# Shaping a minibinder against a bacterial Aha1-like protein

The target is a bacterial protein containing an Activator of Hsp90 ATPase homologue 1/2-like C-terminal domain.

Target sequence: MTTLFGSLTRVGSGFDLDFERILATDVDDLWNAVTDRDRLGRWMAPYTGDLVLGGTWHALGDDGGVWCSGTVTECEPPHRFVTTWHAVEESPTVLTVTVDAVPEGARLRLHHEGVQSIYYGPGWQTYLEQLDDLLGASPASVTDPTRAAGAGWDERYGQLQPEWEERFGALRD

Starting binder, 64 residues: MSEEELELLERAKRAYIKYNPEVAKPKSVLDLTDEHLEAAVRSPAFHRVYPNFAELFYNYLRRR

Backbone model:
């Protein structure tokens, strides 16, 4: 059995998604890792544009094509930003990321509103596990011992997908 | 199925063919079978870019 560290809640016609991670680093480093394009490229995807208030950004796939874009609508460094999240072929959604100091390091909270697919769950968990690899998960953070060392995105996502479907699939009804 | 739903399903099928060259043997959306759509629902690479289309395929298949 895998360990899931995120949750979905049905809200209207869509879902809200929540994750929390505690990383073995400080607030400034975690903030940089989630807002700096070069850092994002190391654990998530290549980004272009600006991750600052009013800035527009694009996330690139392996072929250089844009798969998501957004505009940062709130930004309070080094603690919080809100951005629209507009994946290709979808309606825009809203992503909120909060960073706080805690005794065990730095805490990330991710809240994604209005998604129309439970598959954002395993997607975000896969990315956040890669963030754990970059910064070090705190011992206070829940981790999944069944995760294969060195697993790439596709392999890990494929492991998570059926578990997210089992736990949250009934919300589709 | 409404005309709008059929058009959305067609768009999802085109995205799957374009994104996943291994299924490029179908020359059009008309050549995609339920087995292809089942494979798309299980394709992490497809989900990474098109999570809503993956959900659409899942819903389509479970109603059949």
């Amino acid at each position: 059995m895998t360990t899931l560290f995120g949750s979905l809640t049905r809200v209207g016609s869509g879902f809200d998604l929540d994750f929390e991670r505690i990383l073995a680093t400080d607030v400034d480093d975690l903030w940089n890792a989630v807002t700096d394009r070069d850092r994002l490229g190391r654990w998530m995807a290549p980004y272009t544009g600006d991750l600052v208030l009013g800035g527009t950004w694009h996330a690139l796939g392996d072929d250089g094509g844009v798969w998501c874009s957004g505009t940062v609508t709130e930004c309070e460094p080094p603690h919080r930003f809100v951005t629209t999240w507009h994946a290709v072929e979808e309606s825009p959604t809203v992503l909120t990321v909060t960073v706080d100091a805690v005794p065990e390091g730095a805490r990330l909270r991710l809240h994604h509103e209005g998604v129309q697919s439970i598959y954002y769950g395993p997607g975000w968990q896969t990315y956040l596990e890669q963030l754990d690899d970059l910064l070090g998960a705190s011992p206070a953070s829940v981790t999944d011992p069944t995760r294969a060392a060195g697993a790439g995105w596709d392999e890990r996502y494929g492991q998570l997908q059926p578990e997210w479907e089992e736990r949250f699939g009934a919300l589709r009804d | 199925m409404s005309e709008e739903e059929l058009e959305l399903l067609e768009r999802a099928k085109r995205a799957y063919i374009k994104y996943n060259p291994e299924v490029a043997k179908p020359k059009s959306v008309l050549d995609l079978t339920d087995e292809h759509l089942e494979a798309a629902v299980r394709s992490p690479a497809f989900h990474r870019v098109y999570p809503n289309f993956a959900e659409l395929f899942y819903n389509y298949l479970r109603r059949r």

The target's site combines helical aromatics (Y119, Y120, Y127, W153, Y157), a strand tryptophan (W67) and acidic loop residues (D63, E89, E90). All structures and effects described here come from computation, with no experimental measurement. Each variant is built on the template, the best design so far, and compared with it.

## 1. F53W

Binder F53, in helix 5, rests against target E89. For F53W, predicted binding to the target is much lower. Tryptophan still meets E89 and finds no new partner, so its larger ring may simply fit poorly.

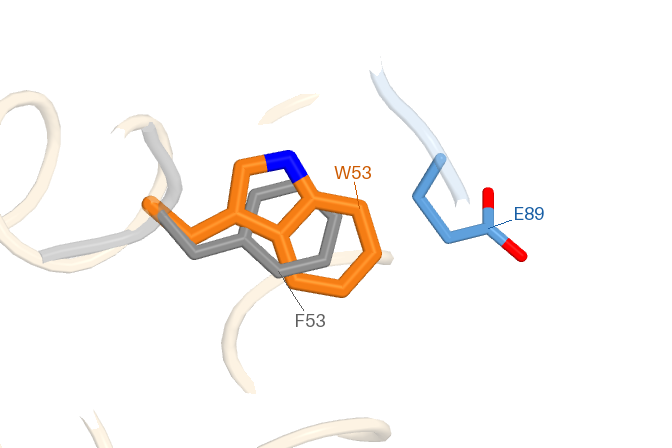
F53W beside target E89, with the old side chain gray, the new one orange and target residues blue. Dashes in these pictures mark polar contacts in a single prediction; a bond that most other predictions lack is treated as absent in the text.

## 2. R42K and R48K

Binder R42, in helix 3, grazes target Q161, while R48, in helix 4, hydrogen-bonds to target Y127 and lies against W153. Following R42K and R48K, the target is expected to be bound far more weakly than by the template. K42 still grazes Q161, and K48 touches both aromatics without the hydrogen bond. This pair cannot show which change is responsible.

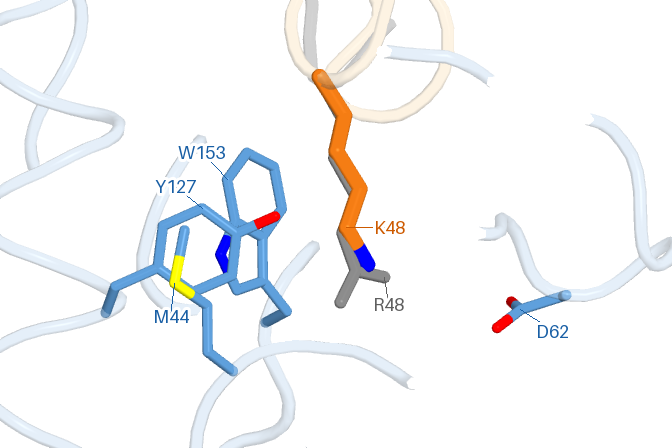
R48K with target M44, D62, Y127 and W153.

## 3. E55S

Binder E55, in helix 5, hydrogen-bonds to target S117 and the I118 backbone, touches Y119 and forms a salt bridge with R172. Carrying E55S, the binder is severely impaired in predicted binding relative to the template. No reliable bound arrangement emerges. Serine probably lacks the reach and charge to sustain this network.

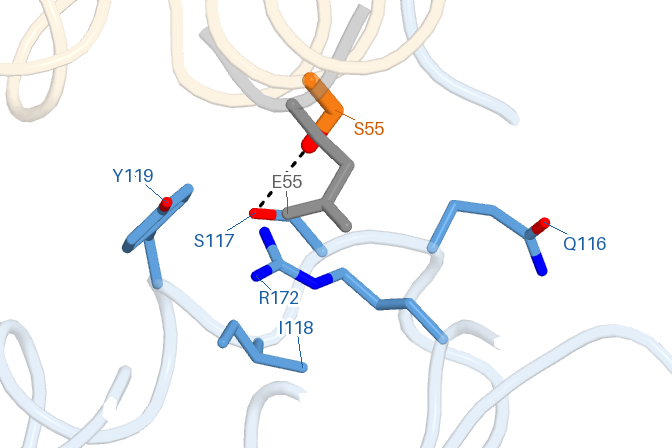
E55S with target S117, I118, Y119 and R172.

## 4. R42K

Here the binder changes only at R42, which brushes target Q161. For R42K, computed binding is much lower. Lysine brushes Q161 too, so the contacts do not explain the drop. Still, this change alone could account for variant 2.

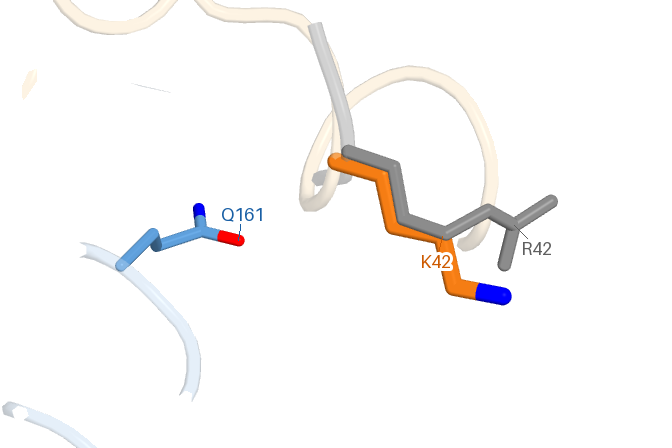
R42K beside target Q161.

## 5. R48E and Y50W

Binder R48 engages target Y127 and W153, and the loop residue Y50 leans on target V88 and E89. Following R48E and Y50W, the target should, by prediction, be bound far less well. The binder cannot be placed with confidence. A negative charge near an acidic surface, the bulkier ring, or both could be responsible.

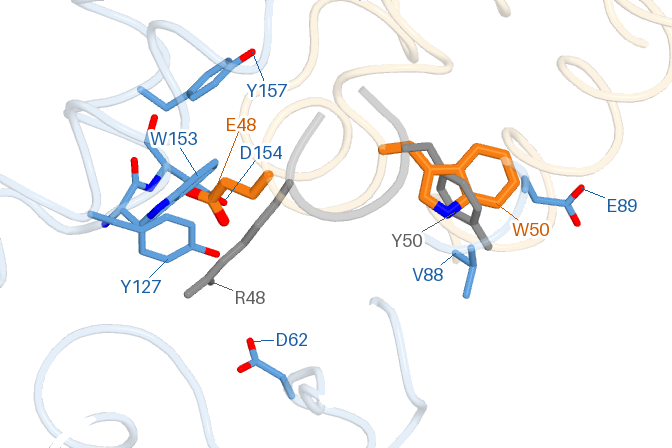
R48E and Y50W laid onto the template's pose, with target V88, E89, Y127 and W153.

## 6. P51V and E55L

Binder P51, at the start of helix 5, touches target Y120 and makes a backbone hydrogen bond to S117, also a partner of binder E55. Carrying P51V and E55L, the binder is greatly impaired in modelled binding. Its placement is uncertain. Leucine cannot make glutamate's polar bonds, which fits variant 3, though losing proline's rigidity may also matter.

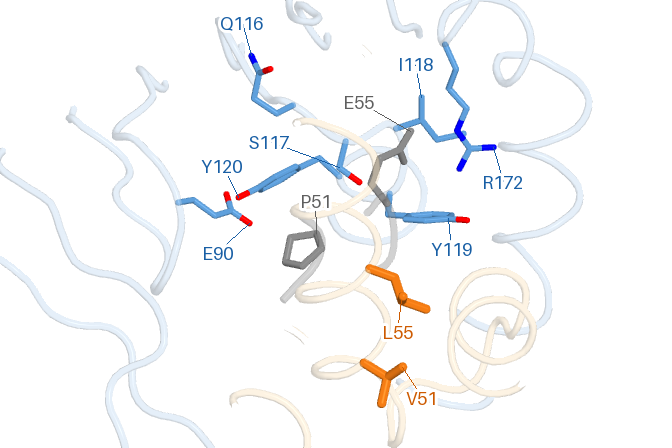
P51V and E55L laid onto the template's pose, with target S117, Y119, Y120 and R172.

## 7. P51L and A54R

Binder P51 meets target S117 and Y120, and A54, in the same helix, sits against target Y119. For P51L with A54R, predicted binding is far lower. No dependable complex emerges. Both replacements are larger and may crowd the interface, but their effects cannot be separated.

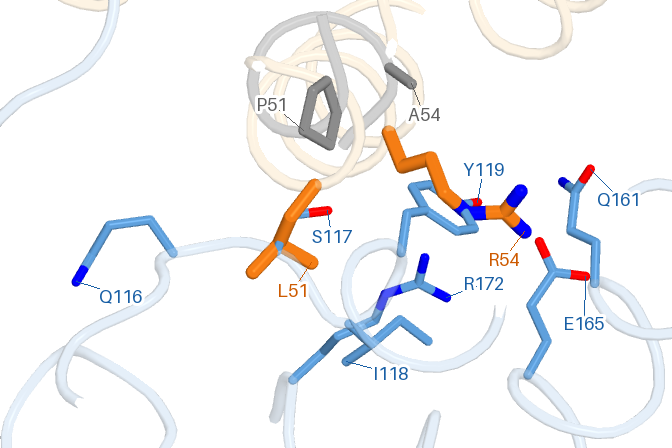
P51L and A54R laid onto the template's pose, with target S117, I118, Y119 and R172.

## 8. A45K and N52Y

Binder A45, in helix 4, scarcely reaches target D154. N52, in helix 5, hydrogen-bonds to target E90 and touches Q116. Following A45K and N52Y, the target is expected to be bound better than by the template, and both changes carry forward.

K45 forms a salt bridge with D154, while Y52 lies against E90 and Q116 without the former hydrogen bonding. The new charge pairing, the broader aromatic surface, or both may supply the gain.

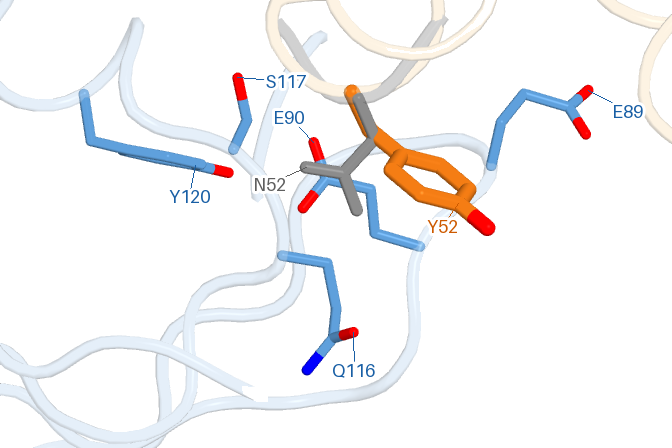
N52Y with target E89, E90, Q116 and Y120.

## 9. H47N and V49I

In binder helix 4, H47 touches target Y119 and hydrogen-bonds to Y157, while V49 rests on target W67. Carrying H47N and V49I, the binder is improved in predicted binding and becomes the template.

N47 keeps the Y157 bond but leaves Y119, and I49 stays against W67. Elsewhere, binder V41 gains contact with Y119 and R42 hydrogen-bonds to Q161, while Y50 loses touch with E89 and E55 no longer presses against R172. The smaller amide and longer hydrophobic side chain may together let the binder settle more favorably.

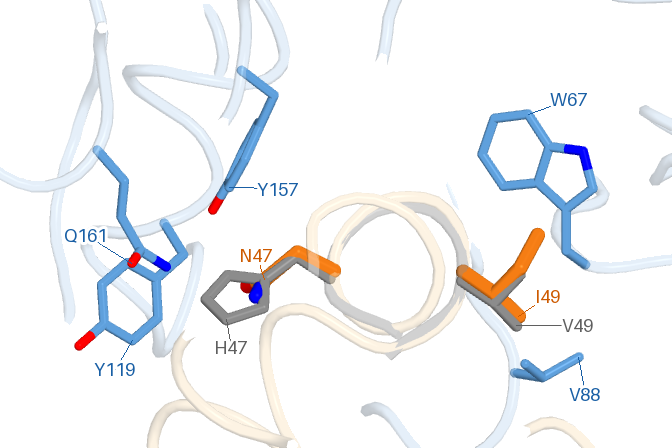
H47N and V49I with target W67, Y119, Y157 and Q161.

## 10. R42Y

In this template, binder R42 hydrogen-bonds to target Q161 and forms a salt bridge with E165. For R42Y, computed binding is about steady, and the template stays. Tyrosine lies against both residues and hydrogen-bonds to E165, perhaps offsetting the lost salt bridge. With lysine's result on the earlier template, this suggests that positive charge alone is not what counts here.

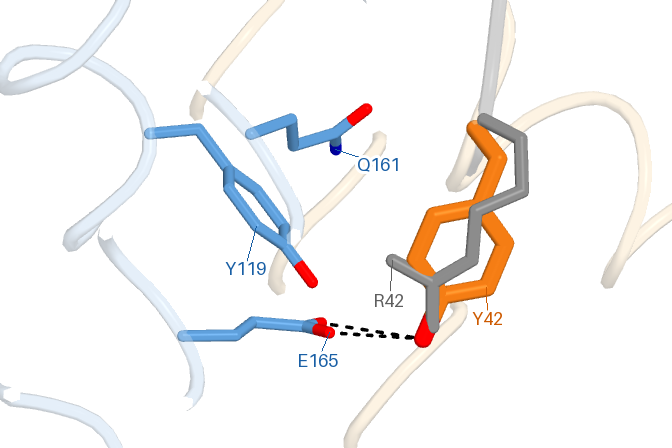
R42Y with target Y119, Q161 and E165.

## 11. Y50G

Binder Y50 covers target V88. Following Y50G, the target is predicted to be bound far more weakly. Glycine only skims E90. Binder R42 loses its bonds to Q161 and E165, and P44 its backbone bond to W153, although E55 regains close contact with R172. Removing the ring and loosening the loop probably unsettles the wider interface.

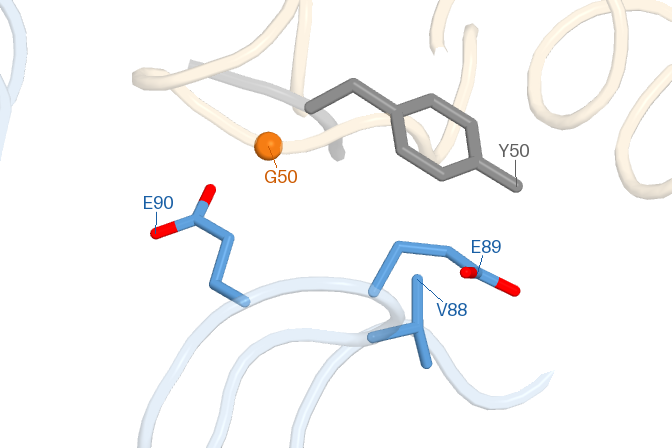
Y50G with target V88, E89 and E90.

## 12. V41L and R48F

Binder V41, in helix 3, touches target Y119 and makes a backbone hydrogen bond to Q161. R48 hydrogen-bonds to target Y127 and the M44 backbone, and lies against W153. Carrying V41L and R48F, the binder is strongly impaired in modelled binding. No trustworthy pose results. Either the longer leucine or the rigid phenyl ring might be hard to accommodate.

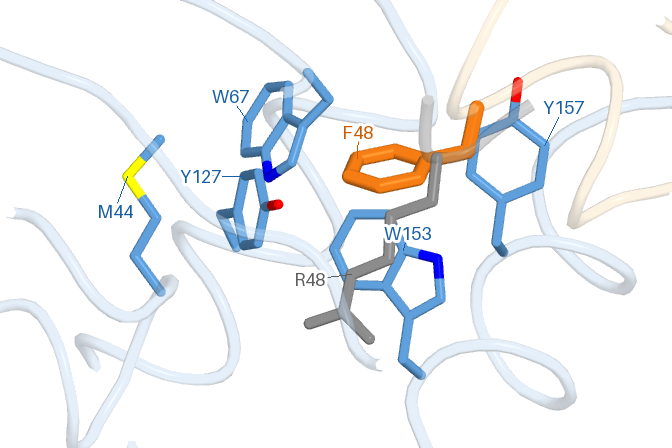
R48F with target M44, W67, Y127 and W153.

## 13. P26Y

Binder P26 lies in a loop without lasting target contact. For P26Y, predicted binding is higher, making this the new template. Tyrosine also makes no lasting contact, but binder K18 gains a salt bridge with target D63. The effect is presumably indirect, perhaps through a loop adjustment that repositions helix 1.

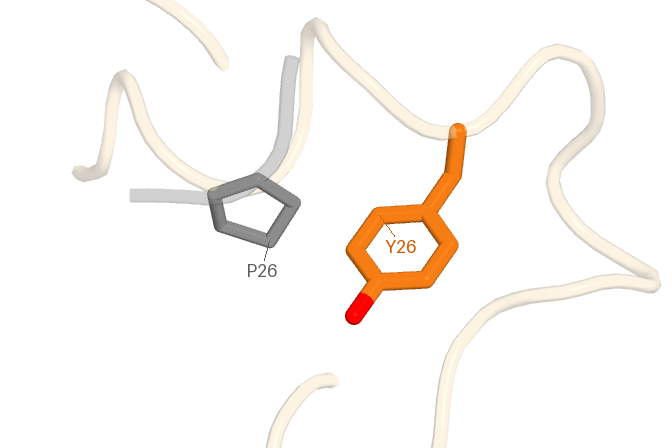
P26Y, with the old binder laid onto the new pose and no target residue close enough to draw.

## 14. F53T and A54L

Binder F53 meets target E89, and A54 meets target Y119. Following F53T and A54L, the target is expected to be bound much less well. T53 hardly reaches E89. L54 keeps its contact with Y119, but binder V41 loses its own. Lost aromatic surface, crowding around Y119, or both could explain the decline.

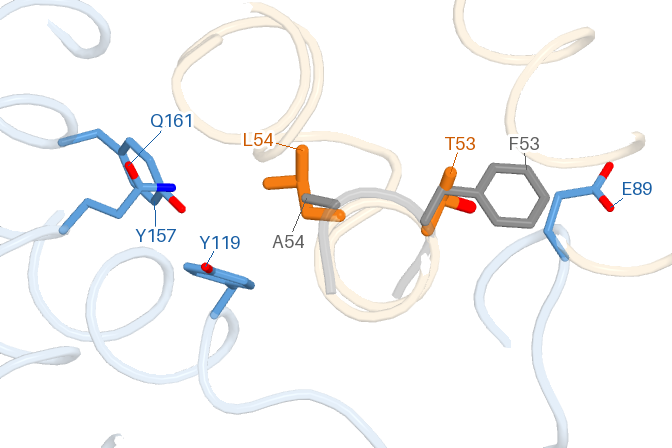
F53T and A54L with target E89, Y119, Y157 and Q161.

## 15. K18W

Binder K18, in helix 1, pairs with target D63. Carrying K18W, the binder is impaired in predicted binding. Tryptophan only brushes D63, and binder R48 loses its close fit against Y127. The missing salt bridge is the likeliest cause.

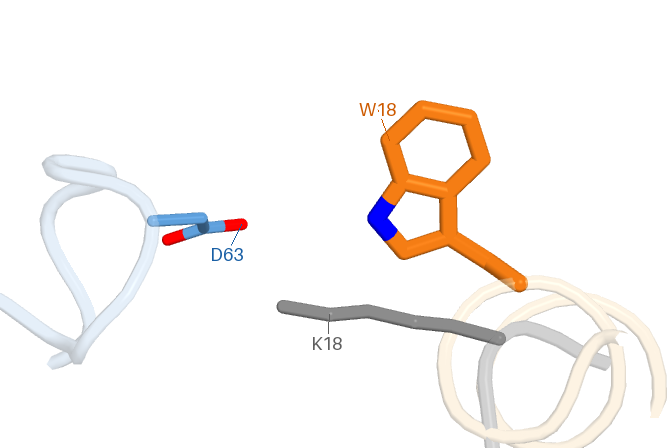
K18W beside target D63.

## 16. R48L

Binder R48 hydrogen-bonds to target M44 and Y127 and rests against Y127 and W153. For R48L, computed binding is roughly steady, so the template stays. Leucine nestles against target W67 and W153, where hydrophobic contact may compensate for the lost bonds. Losing arginine is therefore unlikely, by itself, to explain variants 2, 5 and 12.

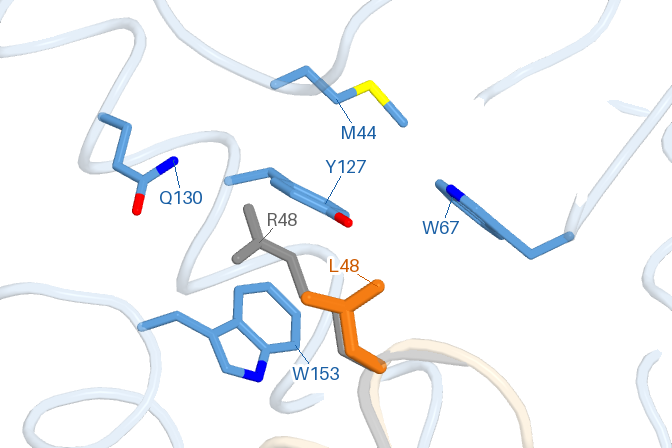
R48L with target M44, W67, Y127 and W153.

## The resulting design

The best design is variant 13, carrying P26Y, A45K, H47N, V49I and N52Y. Its interface is confidently modelled, and its predicted binding is far better than the starting binder's.

Final sequence: MSEEELELLERAKRAYIKYNPEVAKYKSVLDLTDEHLEAAVRSPKFNRIYPYFAELFYNYLRRR

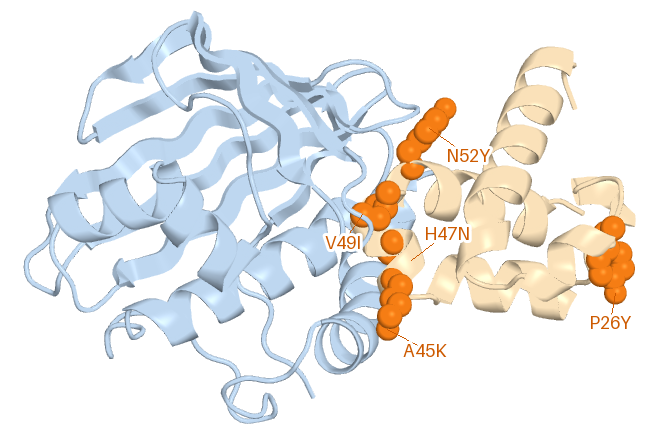
The final complex, with the target pale blue, the binder pale orange and side chains that differ from the start as orange spheres.

## What this target wants

The predictions favor an interface built on binder helices 4 and 5 and their connecting loop. Single changes support glutamate at 55 for target S117, I118 and R172, tyrosine at 50 over target V88, phenylalanine at 53 against target E89, and lysine at 18 opposite target D63. Away from the interface, tyrosine is favored over proline at 26.

Binder K45 with Y52, and N47 with I49, are favored as pairs, offering charge for target D154, a ring for E90 and Q116, a hydrogen bond for Y157 and hydrophobic contact for W67. Binder position 42 accepts arginine or tyrosine, and 48 arginine or leucine.

The predictions argue against serine at 55, glycine at 50, tryptophan at 18 or 53, and lysine at 42. Keeping binder V41, P51 and A54 is prudent, although their larger replacements were tested only alongside other changes.